# Side-chain changes in a minibinder for a bacterial clan AA aspartic protease

The starting design was a 90-residue minibinder set against a bacterial clan AA aspartic protease of the AF_0612 family. Its first strand paired with the target's N-terminal strand, with two helices alongside. Nothing was measured in a lab, so every structure and outcome here is a computational prediction.

Target sequence: MGFVYAMTEVTNVAGDGGCYRASFLVDTGAIDTVIPANELDTIGVARKNKRSYELADGSHVSYDAGYALVRIGGEEVAANVIFGENDTEPLLGVTALESAGFVVDPVNRVLKKVVMPLK

Starting binder sequence: SRRFRRFIRRLLRRILRRMGRRTLDRLRNKEDVTIFDGDYVVDIEPNGDRFTFELYRLDDDGRYRLLATGSFTIREDRDGDYDFDIRLDR

The predicted pose of the binder on its target:
């Protein structure tokens, strides 16, 4: 068993707040991309709404969410990002990966670039 | 060729430095790591006191093609920066 990472760059949608660059853990069990809140604050990503989660013990936790530009390889997409704990490992969720044209191959533990024929 | 091998060493060193401490710590804890960086993919596996690697490049067809294999070590210098001794296979 191994871990899959993707080198990822994140900027605010205006493009005026600098860049957060890191290796993001590819997590096929996560819908949303999660980034340390202090890193998102540093690059000027605005908090736009909240996402609530129910923990296994029935309690709830809420995280702020916003939108950022996320660049994976040569593809840049606008994605929903969760303001995670400051010490969290940054995670790439399924929606950002698929928006950038990648599919996770769980058998081979690789990201595949989807090449779509033009019609 | 000597130019190609130099290119591969530079490329791999750049990728390894960009991985960051958390990702490198997984390697030091003997976990396998695959990292995607642009058009490149590096599969890394602990092997004794070294780490073996396979380096691939994404082609226009969306397939990853093998560029190089080899091994490296990880050393931490006094400033907390990592250094890599990279050895390419034939």
């Amino acid at each position: 068993m191994g871990f899959v990472y993707a080198m990822t760059e994140v900027t605010n949608v205006a493009g005026d707040g600098g860049c957060y660059r890191a290796s993001f853990l590819v997590d096929t069990g996560a819908i949303d991309t999660v980034i340390p809140a202090n890193e998102l604050d540093t690059i000027g990503v605005a908090r736009k709404n909240k996402r609530s989660y129910e923990l296994a013990d029935g309690s709830h936790v809420s995280y702020d969410a916003g939108y950022a530009l996320v660049r994976i390889g040569g593809e840049e997409v606008a994605a929903n990002v969760i303001f995670g704990e400051n010490d969290t490992e940054p995670l790439l969720g399924v929606t950002a990966l698929e928006s950038a044209g990648f599919v996770v191959d769980p058998v081979n533990r690789v990201l595949k670039k989807v090449v779509m024929p033009l019609k | 060729s000597r130019r190609f091998r130099r290119f591969i060493r530079r490329l791999l060193r750049r990728i390894l430095r960009r991985m960051g401490r958390r990702t490198l710590d997984r390697l030091r804890n003997k976990e396998d790591v695959t990292i995607f960086d642009g058009d490149y993919v590096v599969d890394i596996e602990p092997n004794g006191d070294r780490f073996t690697f396979e380096l691939y490049r994404l082609d226009d067809d969306g397939r990853y093609r093998l560029l190089a294999t080899g091994s490296f070590t990880i050393r931490e210098d006094r400033d907390g920066d990592y250094d890599f001794d990279i050895r390419l296979d034939r």

Binder D32, T34 and F36 made backbone hydrogen bonds along target F3, Y5 and M7. Binder T23, R26, V33 and I35 gathered around target Y5, while R26 also formed a salt bridge with target E89. Each design was compared with the working design, meaning the best one up to that point.

## I35K

Following I35K, the binder was predicted to bind far less tightly. I35, in the pairing strand, had rested against target Y5 and M7, but the lysine version could not be placed reliably. A charge probably suited this greasy patch poorly.

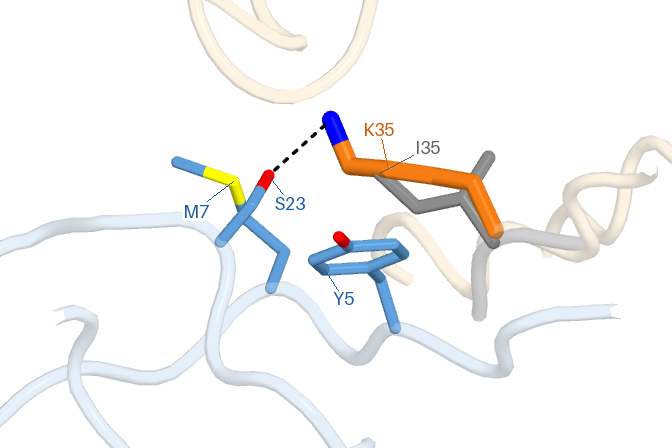
I35K near target Y5, M7 and S23, with the old side chain gray, the new one orange and target residues blue. Throughout, dashed lines are the polar contacts of just the one model drawn; the text counts only contacts that most of the models share.

## R26Q/I35Y

The modelled binding of R26Q/I35Y paralleled that of the working design. In the second helix, Q26 lost the salt bridge to target E89 but still touched target F3 and hydrogen-bonded to Y5. Y35 kept isoleucine's contacts and gained a hydrogen bond to target S23, while binder T23 lost its own. The pair was tolerated, perhaps through compensation, but not kept.

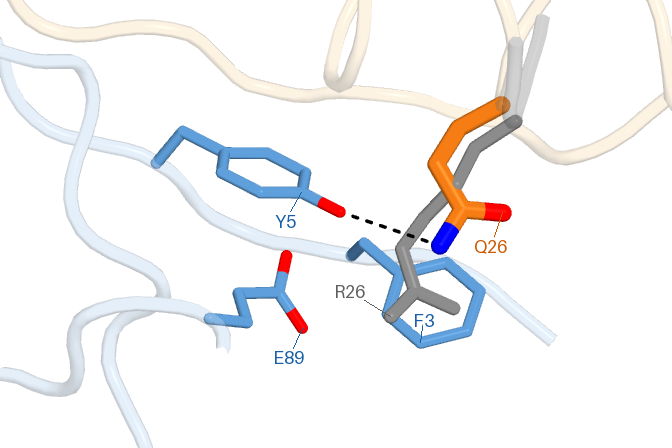
R26Q with target F3, Y5 and E89.

## R18F/V33A

R18F/V33A was expected to leave the complex about as stable as before. F18, in the first helix, still met target M7 and added R21, and the smaller A33 still reached target Y5. Binder D37 gained a salt bridge to target R21, but binder R14 approached that same positive charge, and the hydrogen bonds to target S23 disappeared. The starting design stayed in place.

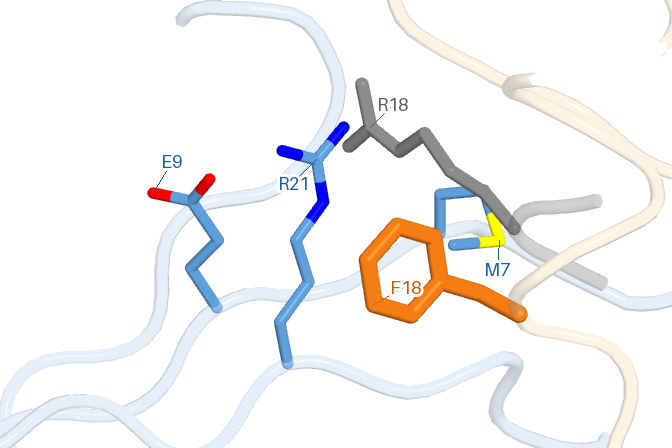
R18F beside target M7, E9 and R21.

## T23L

The computed verdict on T23L was beneficial. Leucine gave up threonine's hydrogen bond to target S23 and kept the contact with target Y5, while the backbone bond to S23 moved from binder M19 to G20. A nonpolar side chain plausibly suited the aromatic ring better. This became the working design.

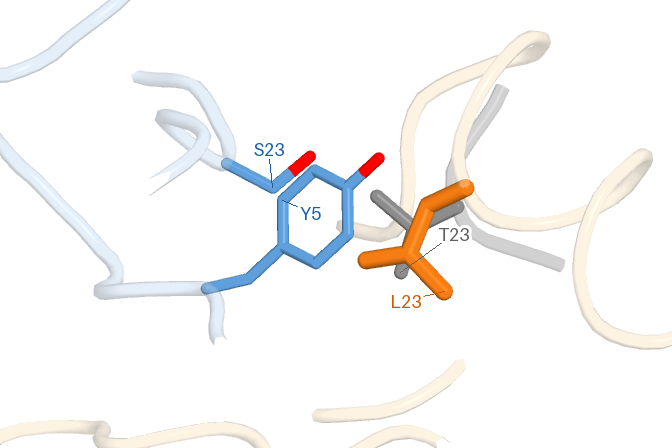
T23L next to target Y5 and S23.

## D32N/I35V

With D32N/I35V, the binder was predicted to bind more weakly. N32 retained the backbone pairing with target F3, and V35 still touched target M7. The bond to target S23 returned to binder M19. These similar contacts did not explain the loss or identify the responsible change, and both were dropped.

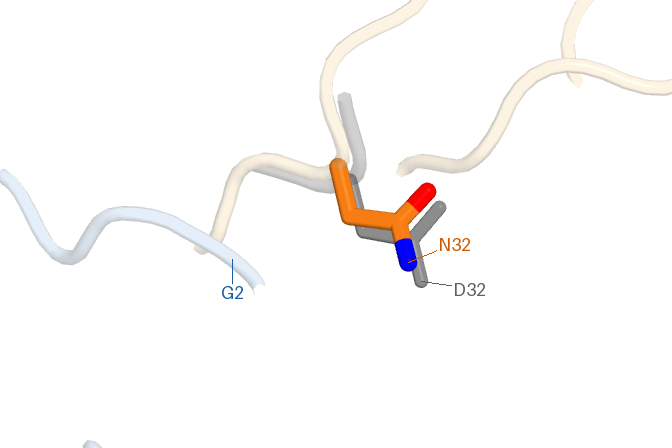
D32N near target G2.

## L23I/D37Y

For L23I/D37Y, computed binding was weaker than that of the working design. I23 still met target Y5, and Y37, at the strand's end, still met target M7. However, binder G20 lost its bond to target S23, I35 left target M7, and binder R18 came near the like-charged target R21. Either change could have disturbed the fit, and neither was kept.

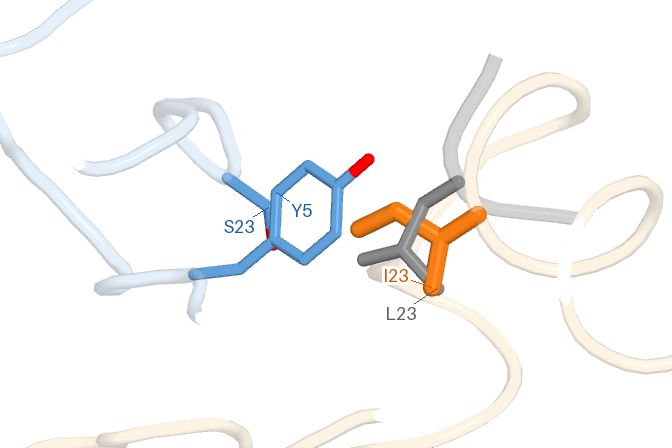
L23I with target Y5 and S23.

## R26A/V33I

Following R26A/V33I, predicted binding was much less tight, and the pair was discarded. Alanine lost all of R26's interactions with target F3, Y5 and E89, although binder R22 took up a salt bridge to E89. I33 stayed against target Y5. Given the earlier tolerance of glutamine, position 26 may have needed reach and hydrogen bonding more than charge, though V33I could also have contributed.

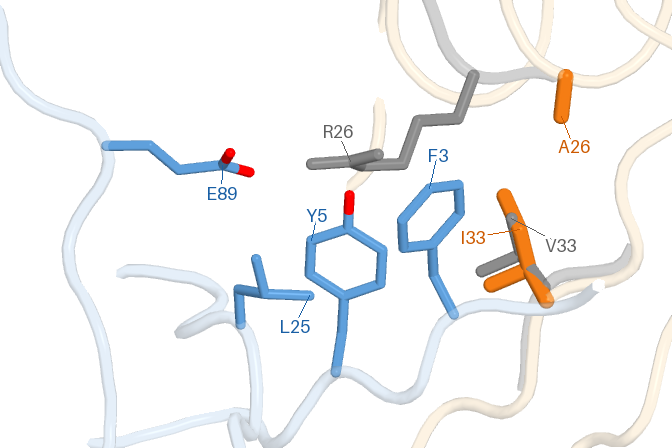
R26A/V33I among target F3, Y5, L25 and E89.

## D32I

The D32I variant greatly underperformed the working design in predicted binding. Isoleucine preserved the backbone pairing with target F3 and added contact with target G2, while the bond to target S23 shifted from binder G20 to M19. The contacts offered little explanation for so large a drop. Aspartate may have suited the start of the strand better, and it stayed.

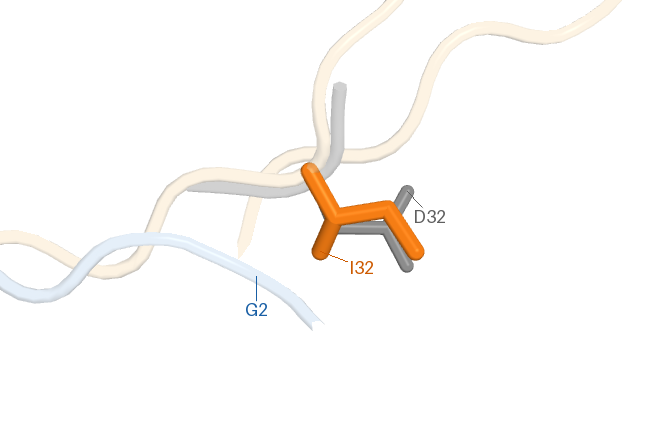
D32I beside target G2.

## T34S/G38E

T34S/G38E was expected to strengthen the complex. S34 kept the backbone bonds to target F3 and Y5. In the loop after the strand, G38 had only grazed target G73, whereas E38 formed a salt bridge with target R71 and a hydrogen bond to the backbone of target G74. Those new bonds were a plausible cause, although neither change was tested alone. Both entered the working design.

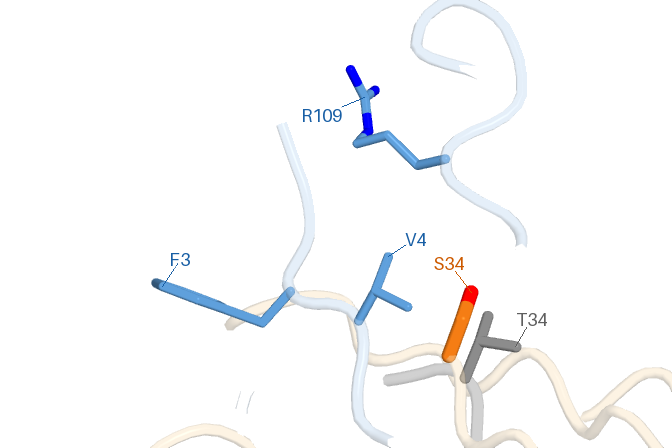
T34S with target F3, V4 and R109.

## E31D/D83S

E31D/D83S was judged detrimental in the prediction. D31, in the loop before the pairing strand, touched target M1 as well as F3, and binder D32 gained backbone pairing with M1. Meanwhile, binder G20 lost its bond to target S23 and I35 lost contact with target M7. Position 83, in the fifth strand, had no lasting target contact either way. The losses may have outweighed the gains, and the pair was dropped.

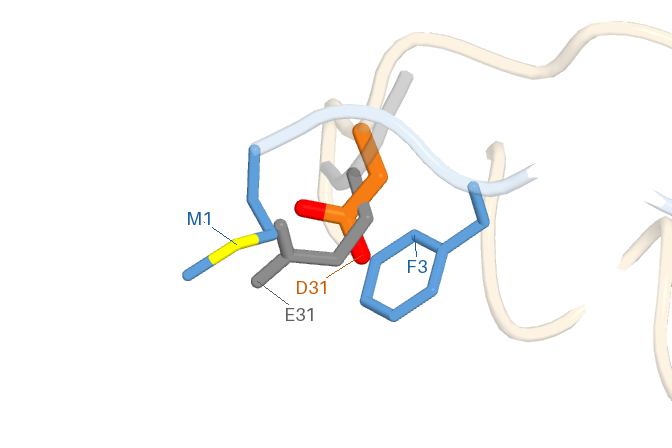
E31D near target M1 and F3.

## L23V/Y82R

After L23V/Y82R, modelled binding was about as strong as before. Valine maintained the contact with target Y5, and binder S34 picked up target V4. Neither tyrosine nor arginine at position 82 engaged the target consistently. A smaller hydrophobic residue thus seemed acceptable at position 23, but the working design was unchanged.

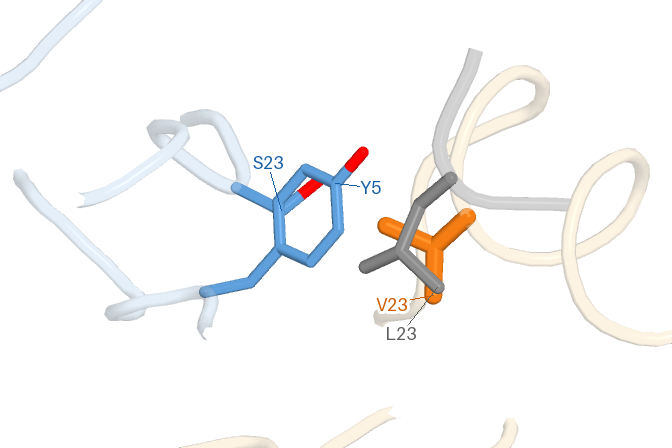
L23V alongside target Y5 and S23.

## I35P/E38L

For I35P/E38L, predicted binding was far weaker than the working design's, and no dependable arrangement of the complex emerged. I35 had touched target M7, and E38 had bonded to target R71 and G74. Proline lacks a backbone NH and tends to distort strands, while leucine cannot form a salt bridge. Either might have hurt, and both were discarded.

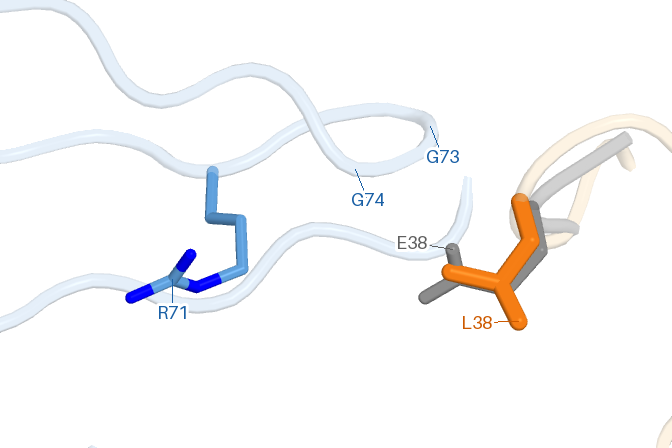
E38L near target R71, G73 and G74.

## E38D/G62F

Following E38D/G62F, the binder was expected to hold the target about as tightly as the working design did. The shorter D38 lost the bonds to target R71 and G74, only brushing G73 and G74. In the fourth strand, G62 had scarcely reached target K113, whereas F62 lay against K113 and V115. The new packing may have offset the lost bonds. Neither change was carried forward.

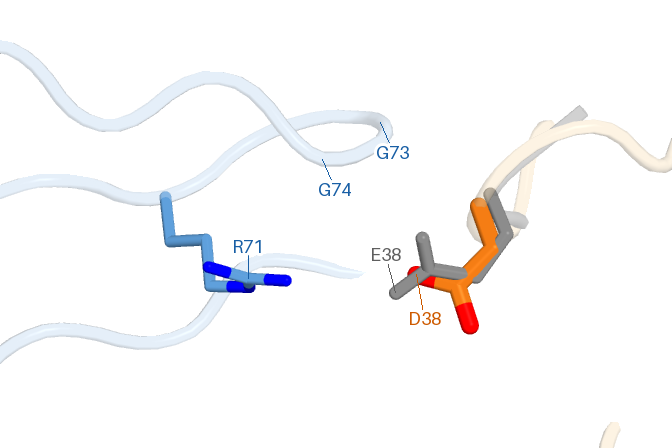
E38D with target R71, G73 and G74.

## L23F

The L23F variant matched the working design in computed binding. Phenylalanine met target Y5 as leucine had, and binder M19 gained contact with target Y5 and S23. In exchange, binder I35 lost target M7 and E38 lost its bond to target G74. The larger ring brought no net benefit, so leucine stayed.

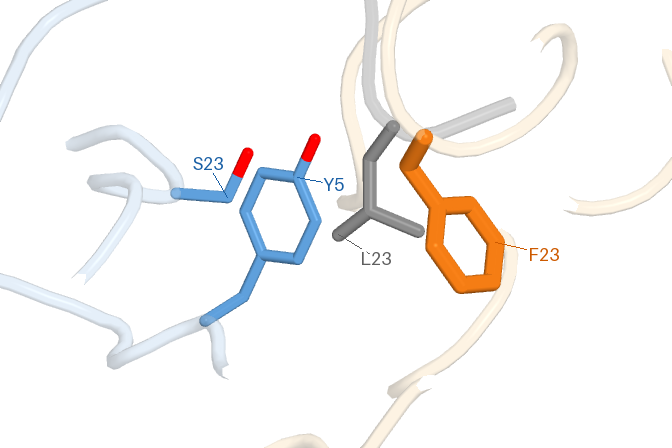
L23F beside target Y5 and S23.

## E31F/F36L

E31F/F36L was predicted to make the complex stronger. E31 had touched target F3, and F31 covered both M1 and F3, nonpolar neighbors that plausibly favored a ring over a carboxylate. L36 kept the backbone bonds to target Y5 and M7 and the contacts with A6, G73, F102 and L111, losing I72. Binder R26 packed less against target Y5, and E38 lost its bond to target G74. The gain could not be divided between the changes, and both joined the working design.

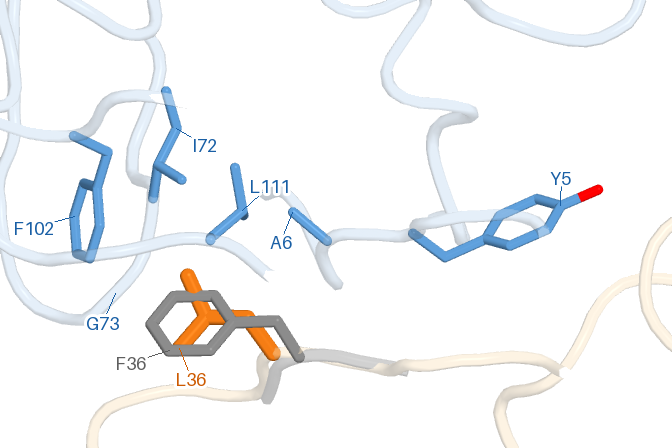
F36L among target Y5, A6, I72, G73, F102 and L111.

## L23F/F31Y

The computed verdict on L23F/F31Y was neutral. F23 stayed against target Y5, and binder M19 again gained target Y5 and S23. Y31 retained target F3 but lost M1. Binder S34 gained a hydrogen bond to the backbone of target R109, while G20 lost its bond to target S23 and I35 lost target M7. These exchanges apparently balanced, and the pair was not kept.

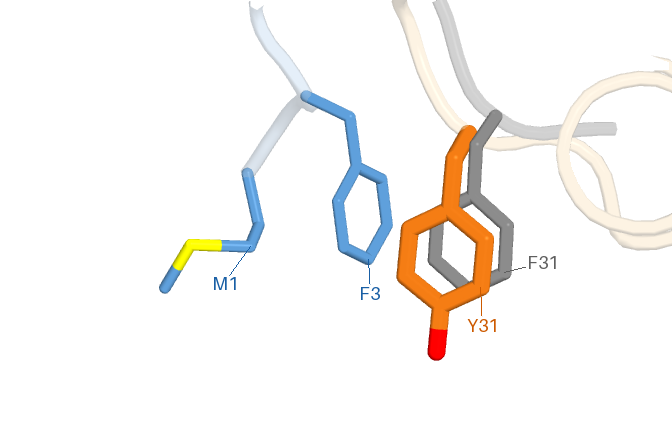
F31Y with target M1 and F3.

## What the predictions favored

The best design carried T23L, E31F, T34S, F36L and G38E. It was predicted to bind far better than the start, with a confidently modelled interface.

Final binder sequence: SRRFRRFIRRLLRRILRRMGRRLLDRLRNKFDVSILDEDYVVDIEPNGDRFTFELYRLDDDGRYRLLATGSFTIREDRDGDYDFDIRLDR

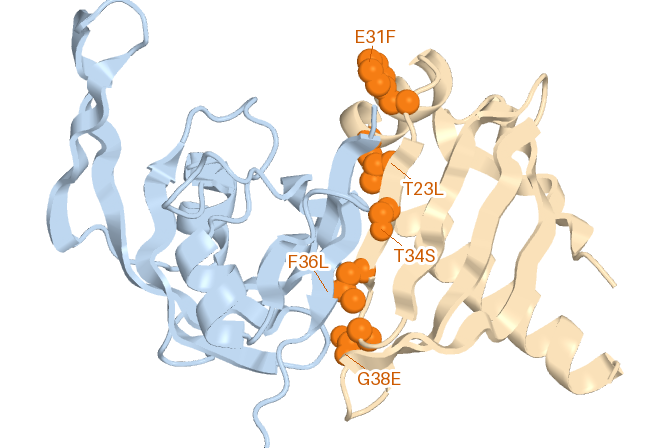
The whole final complex, with the target pale blue, the binder pale orange and side chains that differ from the start as orange spheres.

The predictions favored an intact strand, with binder positions 32, 34 and 36 pairing along target M1 to M7. Around it, they favored a hydrophobic residue at 23 against target Y5, with leucine unsurpassed, and a long hydrogen-bonding residue at 26. Isoleucine worked at 35 beside target M7, as did leucine at 36 against target A6, F102 and L111. An aromatic residue at 31 near target F3 and a glutamate at 38 reaching target R71 each arrived in a successful pair, so their individual value remained uncertain.

The clearest things to avoid were lysine at 35 and isoleucine at 32, each very costly alone. Proline at 35 and alanine at 26 also looked risky, though each was tested only alongside another change.